Variants of a minibinder against an Actinomycetes dipeptidase

The starting design is a 66-residue helical minibinder modelled on a dipeptidase from Actinomycetes. All structures and binding effects here are computed rather than measured.

Target: MSAPRVTGVPVDEREDDPAPLVDATGFHPRLGVDDREDDGSGARPHRHLRRPVLERLADAADALPGDLRLVLVEGWRRPSLQRTIFERYRDELGAADPARTAEELHHLAARHISPPEVAPHPAGTAVDVLLTTPEGIELDVACPINATPEESGGRCYTDHPDVGGEARLLRVELGRALAGAGFVNYPTEWWHWSYGDRYWARATGAPHARYGTVLDLPE

Starting design: MSERAQWIRNMLSFFMTEEELDKIDWDEVERLILEAYETGSKEVKFKVYDILEKAAGEPIPPILQR

Structure prediction before any mutation:
Amino acid sequence: MSAPRVTGVPVDEREDDPAPLVDATGFHPRLGVDDREDDGSGARPHRHLRRPVLERLADAADALPGDLRLVLVEGWRRPSLQRTIFERYRDELGAADPARTAEELHHLAARHISPPEVAPHPAGTAVDVLLTTPEGIELDVACPINATPEESGGRCYTDHPDVGGEARLLRVELGRALAGAGFVNYPTEWWHWSYGDRYWARATGAPHARYGTVLDLPE
Amino acid sequence: MSERAQWIRNMLSFFMTEEELDKIDWDEVERLILEAYETGSKEVKFKVYDILEKAAGEPIPPILQR
Repeated sequence: MSAPRVTGVPVDEREDDPAPLVDATGFHPRLGVDDREDDGSGARPHRHLRRPVLERLADAADALPGDLRLVLVEGWRRPSLQRTIFERYRDELGAADPARTAEELHHLAARHISPPEVAPHPAGTAVDVLLTTPEGIELDVACPINATPEESGGRCYTDHPDVGGEARLLRVELGRALAGAGFVNYPTEWWHWSYGDRYWARATGAPHARYGTVLDLPE
Repeated sequence: MSERAQWIRNMLSFFMTEEELDKIDWDEVERLILEAYETGSKEVKFKVYDILEKAAGEPIPPILQR
């Protein structure tokens, strides 16, 4: 099956920048971690990011006003978990319409869930983040992290017009800090930002992604 | 173009050129998106993707949630 054209963005990882996954815990005093995506393995994959991405995330945390803190909810995702999520959805589509070919099912599933070979979280480059007070109280930005369009009435979309007031101001501050650090937003998810992956390359016009999929944590 | 359709178009400008976006029947896209929200229908969301991919000439990244 020919990959979708987004998945065809070439990766050009530099030999002089190995960009290993590192644990974000304690990396910067204004950058927190949240464990709601903890997989229970003890390895805490969700806390990990490629070092250059983590350094940029810390820069974003420094750029926020003093009454705001940036919190990482999910960074690196195991490719095997991404594959499981993708294949489960693909199989659901196949059960709903048995006449579809494997190629059709792959294409339709990829519209909603990136396959692991091109998905941003397995590259260690995507961050799902939220804002808190300095005391760690999660701030209301008009819908919770990971809300679907149906659950949120579309307010999960970063620029949805019904997001106003303080929530809009908070989203603007989050975006200014992250964009200033070189991240691009996934516009259907106010919390999802990435740097250096295929999505970032497509969004910015860069000819190559800088980072590809990481198969496992160091060690 | 309605206010909602304009917002949807603006969101898609992150991924599609103005020339590509100009090919789209925005009344139809808005109708389908509203139907998808009301029904939760994956098939209706796929119709939206069919329209977008035809205009772009290539698949686009996941931008509608399942």

Binder helix 4 lies against target H107, L108, R111 and H112, with F46, Y49, D50 and E53 gathered around the arginine. Helix 1 covers target Y157, D159 to P161 and P187, and helix 3 reaches target P149. The binder's C-terminal loop runs from target P4 and R5 back to target H112.

Variant 1. D50L replaces a helix 4 aspartate that forms a salt bridge with target R111. Predicted affinity is reduced, and the starting design remains the baseline. The variant has no reliable placement on the target, possibly because leucine cannot balance the arginine's charge.

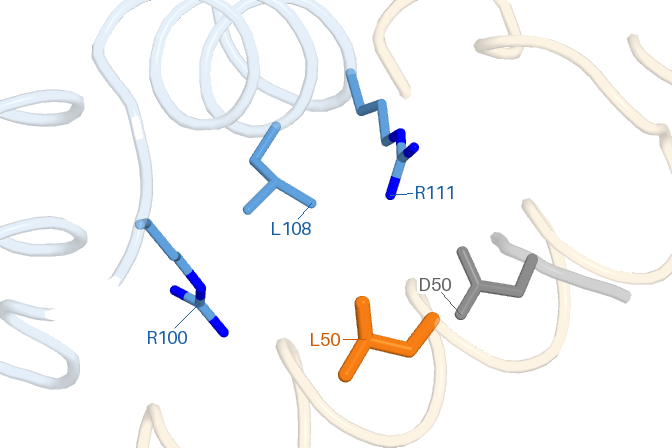
D50L beside target R100, L108 and R111, with the old side chain gray, the new one orange and target residues blue. Only one of the repeated predictions is pictured each time, with dashes for its possible hydrogen bonds; a bond that most other predictions lack is treated as absent in the text.

Variant 2. K42L replaces a helix 4 lysine resting against target Y89. The binder is predicted to hold the target far more firmly, and K42L enters the baseline. The leucine meets target L93. Elsewhere, binder R4 gains a hydrogen bond to target H160 and a salt bridge to target D162, and binder Y37 reaches target G153. An uncharged, hydrophobic side chain probably suits this nonpolar patch better than lysine.

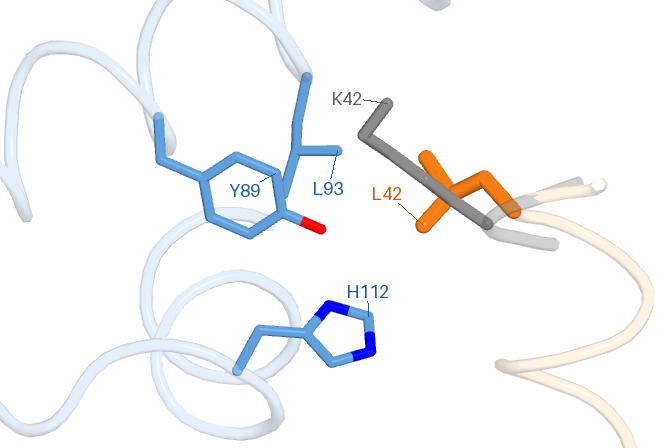
K42L with target Y89, L93 and H112.

Variant 3. W7M+P62N alters helix 1 and the C-terminal loop. Binder W7 covers target Y157 and D159 to P161, hydrogen-bonding to the D159 backbone. Binder P62 sits against target R111 and H112, its backbone hydrogen-bonded to target Y186. Modelled binding is sharply reduced, and neither swap is kept. M7 has the same neighbours but lacks the hydrogen bond, while N62 adds bonds to target S114 and the H112 backbone. Binder F46 loses its backbone bond to target R111. Losing either the broad indole ring or proline's rigidity could be responsible.

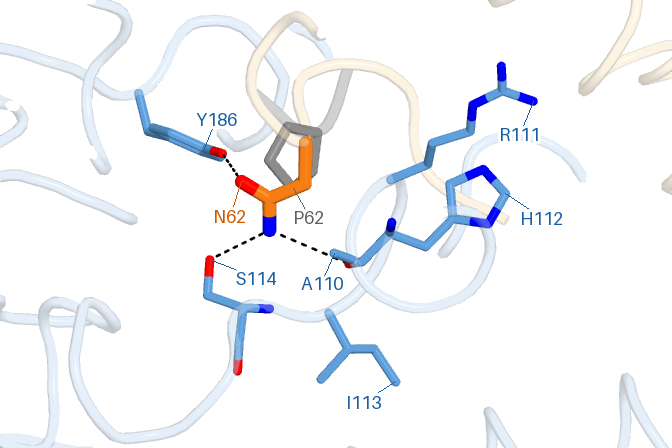
P62N with target R111, H112, S114 and Y186.

Variant 4. F46L+I60H changes a helix 4 phenylalanine nestled among target L93, L108, R111 and H112, and a loop isoleucine that grazes target A3. Predicted binding strength is far below the baseline's, so both swaps are dropped. No dependable bound arrangement emerges. Leucine may underfill the ring's space, although the histidine could also contribute.

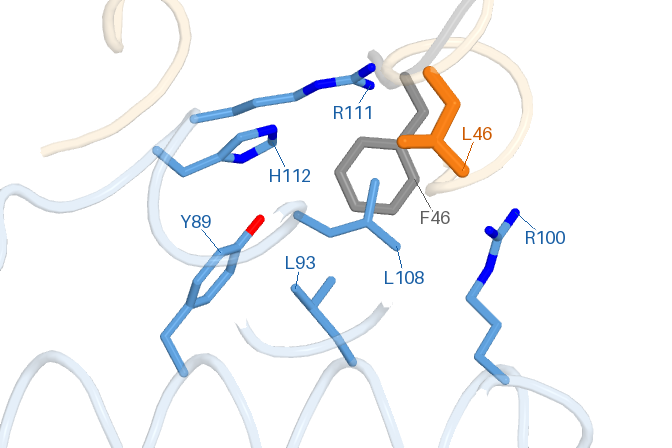
F46L among target L93, L108, R111 and H112.

Variant 5. D50Y puts an aromatic ring in place of the aspartate paired with target R111. Computed affinity decreases greatly, and the baseline stands. The binder's position becomes uncertain. Leucine and tyrosine differ in shape but both remove the charge, which suggests that the salt bridge matters.

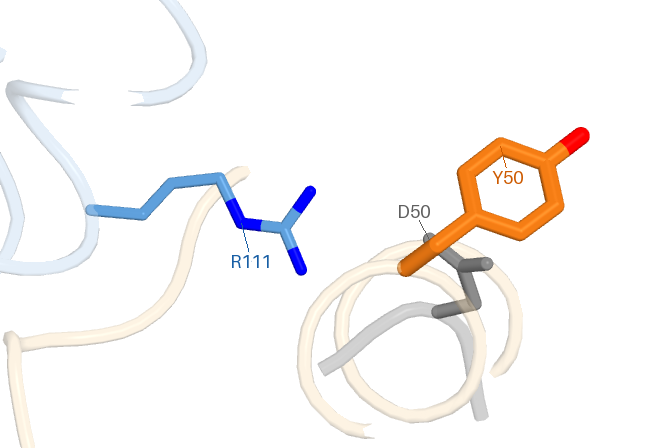
D50Y beside target R111.

Variant 6. E53D shortens a helix 4 glutamate that hydrogen-bonds to target H107 and pairs with target R111. After the swap, expected affinity is much lower, so E53 stays. The model cannot settle on a complex. Since the charge is preserved, glutamate's extra methylene is probably needed to reach these partners.

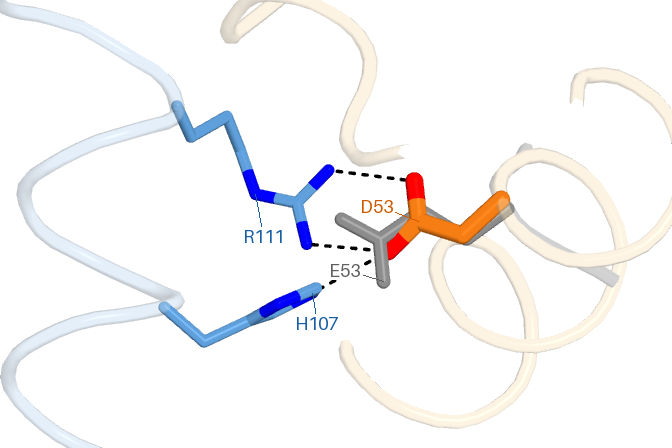
E53D with target H107 and R111.

Variant 7. D50N+P62A changes two binder neighbours of target R111: the salt-bridging aspartate and the proline that also contacts target H112 and Y186. Predicted affinity is greatly reduced, and the pair is discarded. New contacts cannot be assigned reliably. Asparagine keeps aspartate's size without its charge, so the result fits the other D50 variants, but a loop loosened by alanine could also explain it.

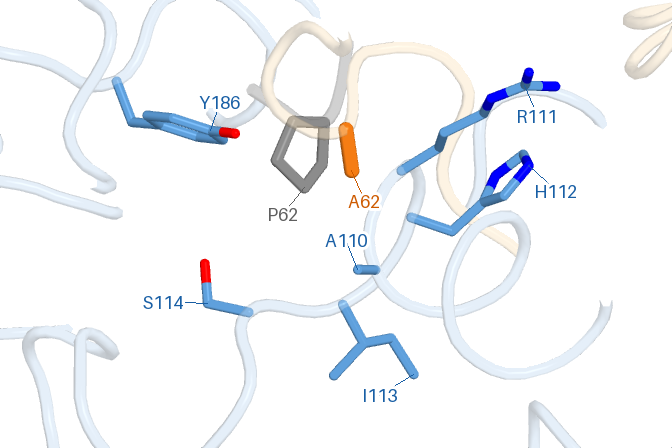
P62A with target R111, H112 and Y186.

Variant 8. W7Q+E53Y replaces the tryptophan lying across target Y157 and D159 to P161, and the glutamate linking target H107 and R111. The modelled binder holds the target far less firmly, and neither swap carries forward. Its placement is unresolved. Lost aromatic packing and a lost salt bridge are both plausible causes, and this variant cannot separate them.

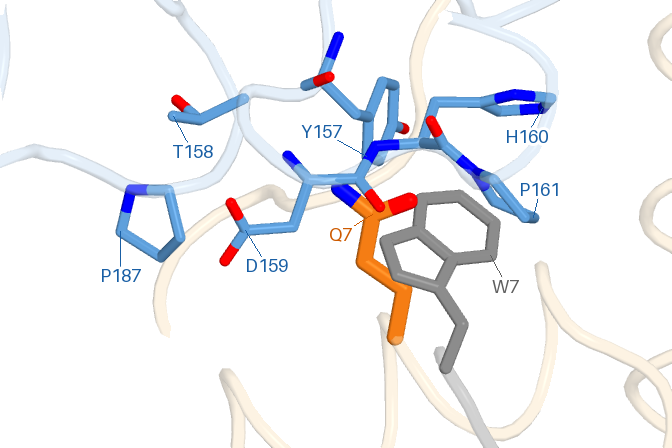
W7Q, laid onto the earlier design's pose, with target Y157, D159, H160 and P161.

Variant 9. E20Q neutralizes a helix 2 glutamate that forms a salt bridge with target R5. Computed binding drops steeply, so E20 stays. Q20 finds no lasting partner, and the backbones of binder F15 and A56 lose their hydrogen bonds to target R5. Binder F15 and E58 pick up contacts with target R202. The glutamate likely holds target R5 where several binder groups can engage it.

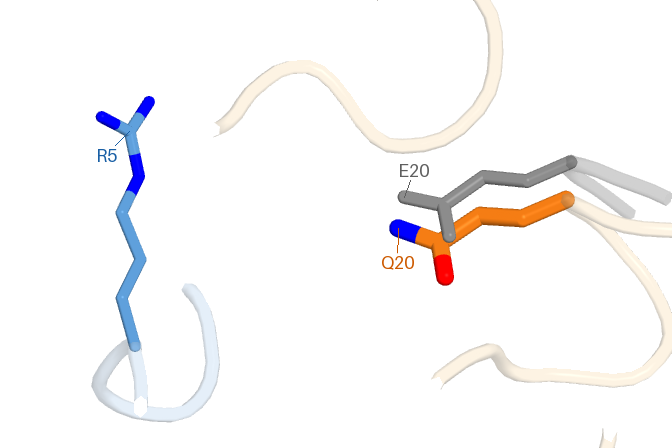
E20Q beside target R5.

Variant 10. Y37I replaces a helix 3 tyrosine lying against target P149, G153, G154 and Y157. Predicted binding strength is far higher than the baseline's, and Y37I is carried forward with K42L. Isoleucine touches the same residues. Binder F15, P61 and Q65 gain contacts with target T188, Y199 and E189 respectively, while others lapse, including the bond from binder R4 to target H160. The local contacts do not explain the gain, though a smaller side chain may let the wider interface settle.

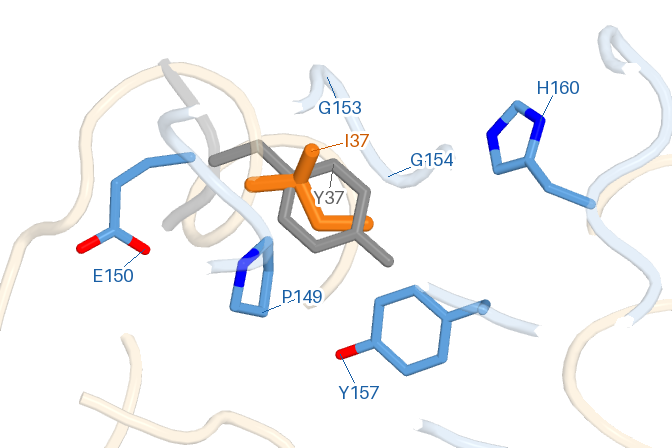
Y37I with target P149, G153, G154 and Y157.

Variant 11. E58L replaces a loop glutamate that touches target P4 and R5, pairing with the arginine's charge and hydrogen-bonding to its backbone. Computed affinity roughly matches the baseline, which keeps E58. Leucine still leans on target R5 without those polar links, and binder A56 loses its bond to that arginine. This salt bridge apparently adds little, or nonpolar contact compensates.

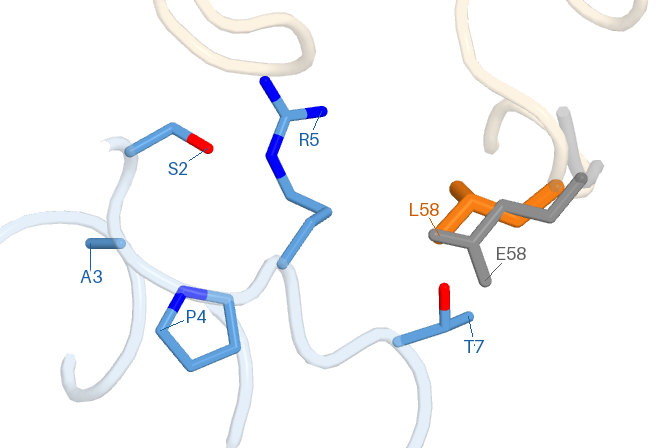
E58L with target S2, P4 and R5.

Variant 12. L64Y enlarges a loop leucine that only brushes target H112, P149 and Y157. After the swap, predicted affinity is about the same, and L64 stays. Tyrosine rests more fully on target H112 and P149, but binder Q65 loses hydrogen bonds to target T188 and E189. The two effects may cancel.

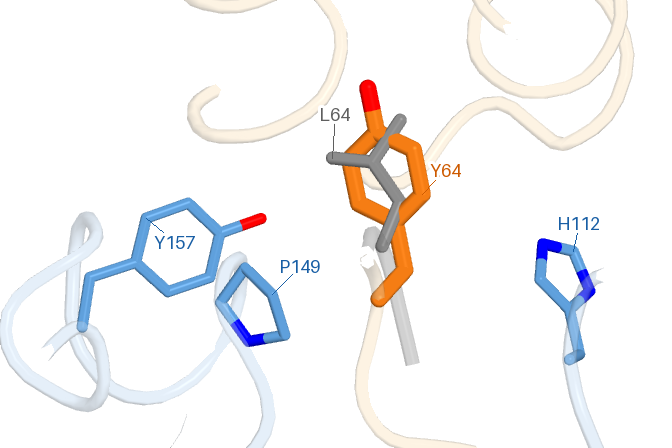
L64Y with target H112, P149 and Y157.

Variant 13. E58Q removes the charge from the loop glutamate paired with target R5. Expected affinity is essentially unchanged, and the swap is not kept. Glutamine still touches and hydrogen-bonds to the arginine. Together with E58L, this suggests that charge is dispensable at binder position 58, unlike position 20.

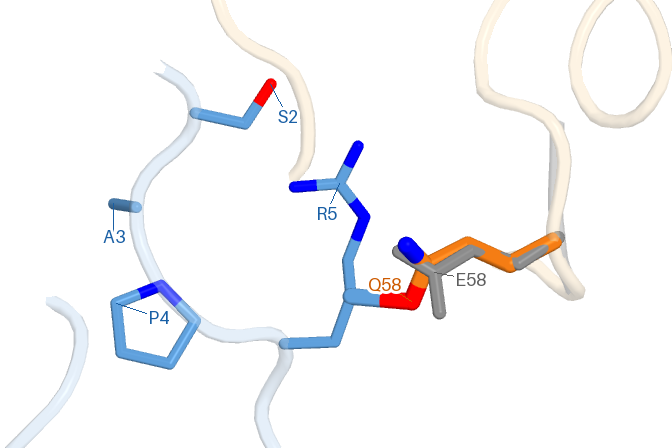
E58Q with target S2, A3, P4 and R5.

Variant 14. R4K replaces the helix 1 arginine that forms a salt bridge with target D162. The binder is predicted to hold the target about as firmly, and the baseline stands. Lysine makes the same bridge, so either positive group seems to serve.

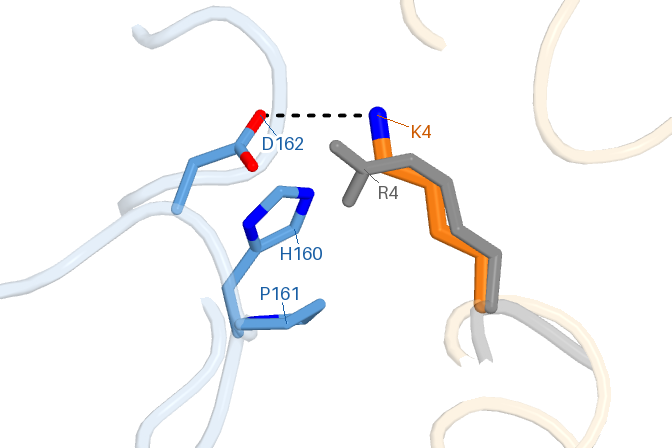
R4K with target H160, P161 and D162.

Variant 15. A56L enlarges a helix 4 alanine whose backbone hydrogen-bonds to target R5. Modelled binding is much weaker, so A56 stays. No trustworthy complex results. A backbone bond does not itself require alanine, so the likelier problem is bulk, crowding either the arginine or the binder's own fold.

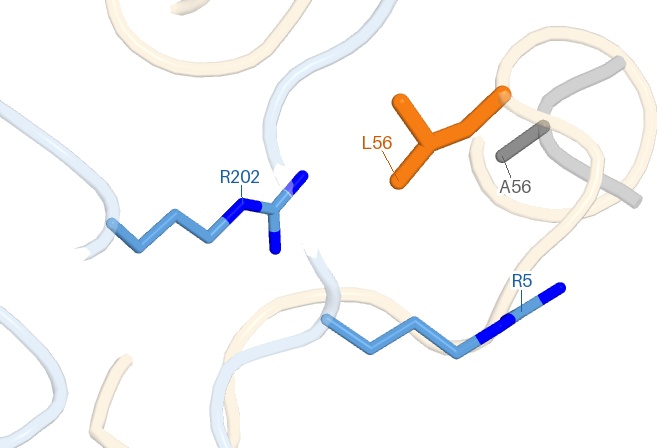
A56L with target R5 and R202.

Variant 16. R4Y+F14H changes two helix 1 residues: the arginine paired with target D162 and a phenylalanine against target Y186, P187 and A203. Predicted binding strength is higher than the baseline's, and both swaps are kept. Y4 hydrogen-bonds to target H160 and lies against it and P161, while H14 touches only target P187. Binder W7 regains its bond to the target D159 backbone, and binder F15 and E58 reach target Y199 and S2 respectively. Binder M11 and I37 lose some packing. The tyrosine's new contacts may outweigh the lost salt bridge, but neither swap is tested alone.

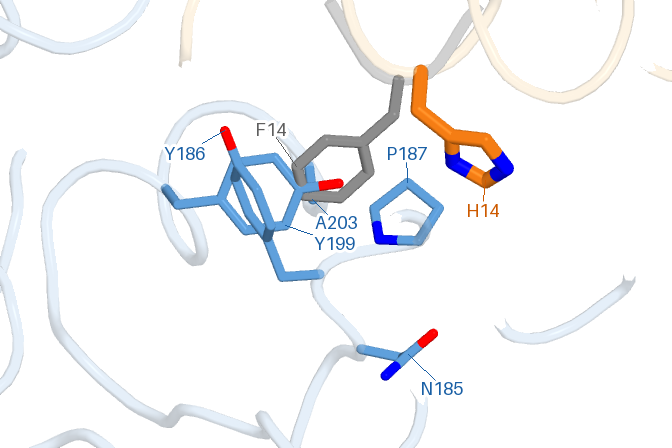
F14H with target Y186, P187 and A203.

The best design overall is R4Y+F14H+Y37I+K42L, with a confidently modelled interface and far stronger predicted binding than the start.

Final design: MSEYAQWIRNMLSHFMTEEELDKIDWDEVERLILEAIETGSLEVKFKVYDILEKAAGEPIPPILQR

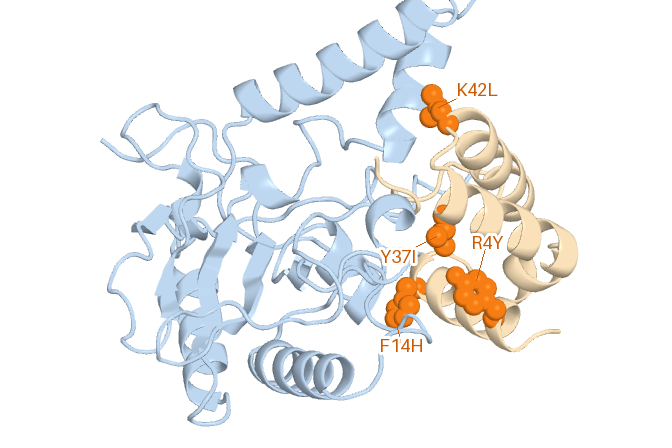
The final complex, with the target pale blue, the binder pale orange and side chains that differ from the start as orange spheres.

The predictions favor a binder that surrounds two target arginines. Target R111 calls for acids at binder positions 50 and 53, with glutamate's length at 53, alongside packing from binder F46, Y49 and P62. Target R5 calls for an acid at binder position 20 and a small residue at 56. Keeping binder W7, F46 and P62 looks prudent, although each is changed only alongside another swap.

Aliphatic side chains are favored at binder positions 37 and 42, though L42 shows no steady target contact in the final model. On helix 1, Y4 and H14 are favored as a pair. Loop positions 58 and 64 tolerate the swaps tried. The changes predicted to cost affinity, and so best avoided, are neutralizing binder E20 or D50, shortening E53 and adding bulk at A56.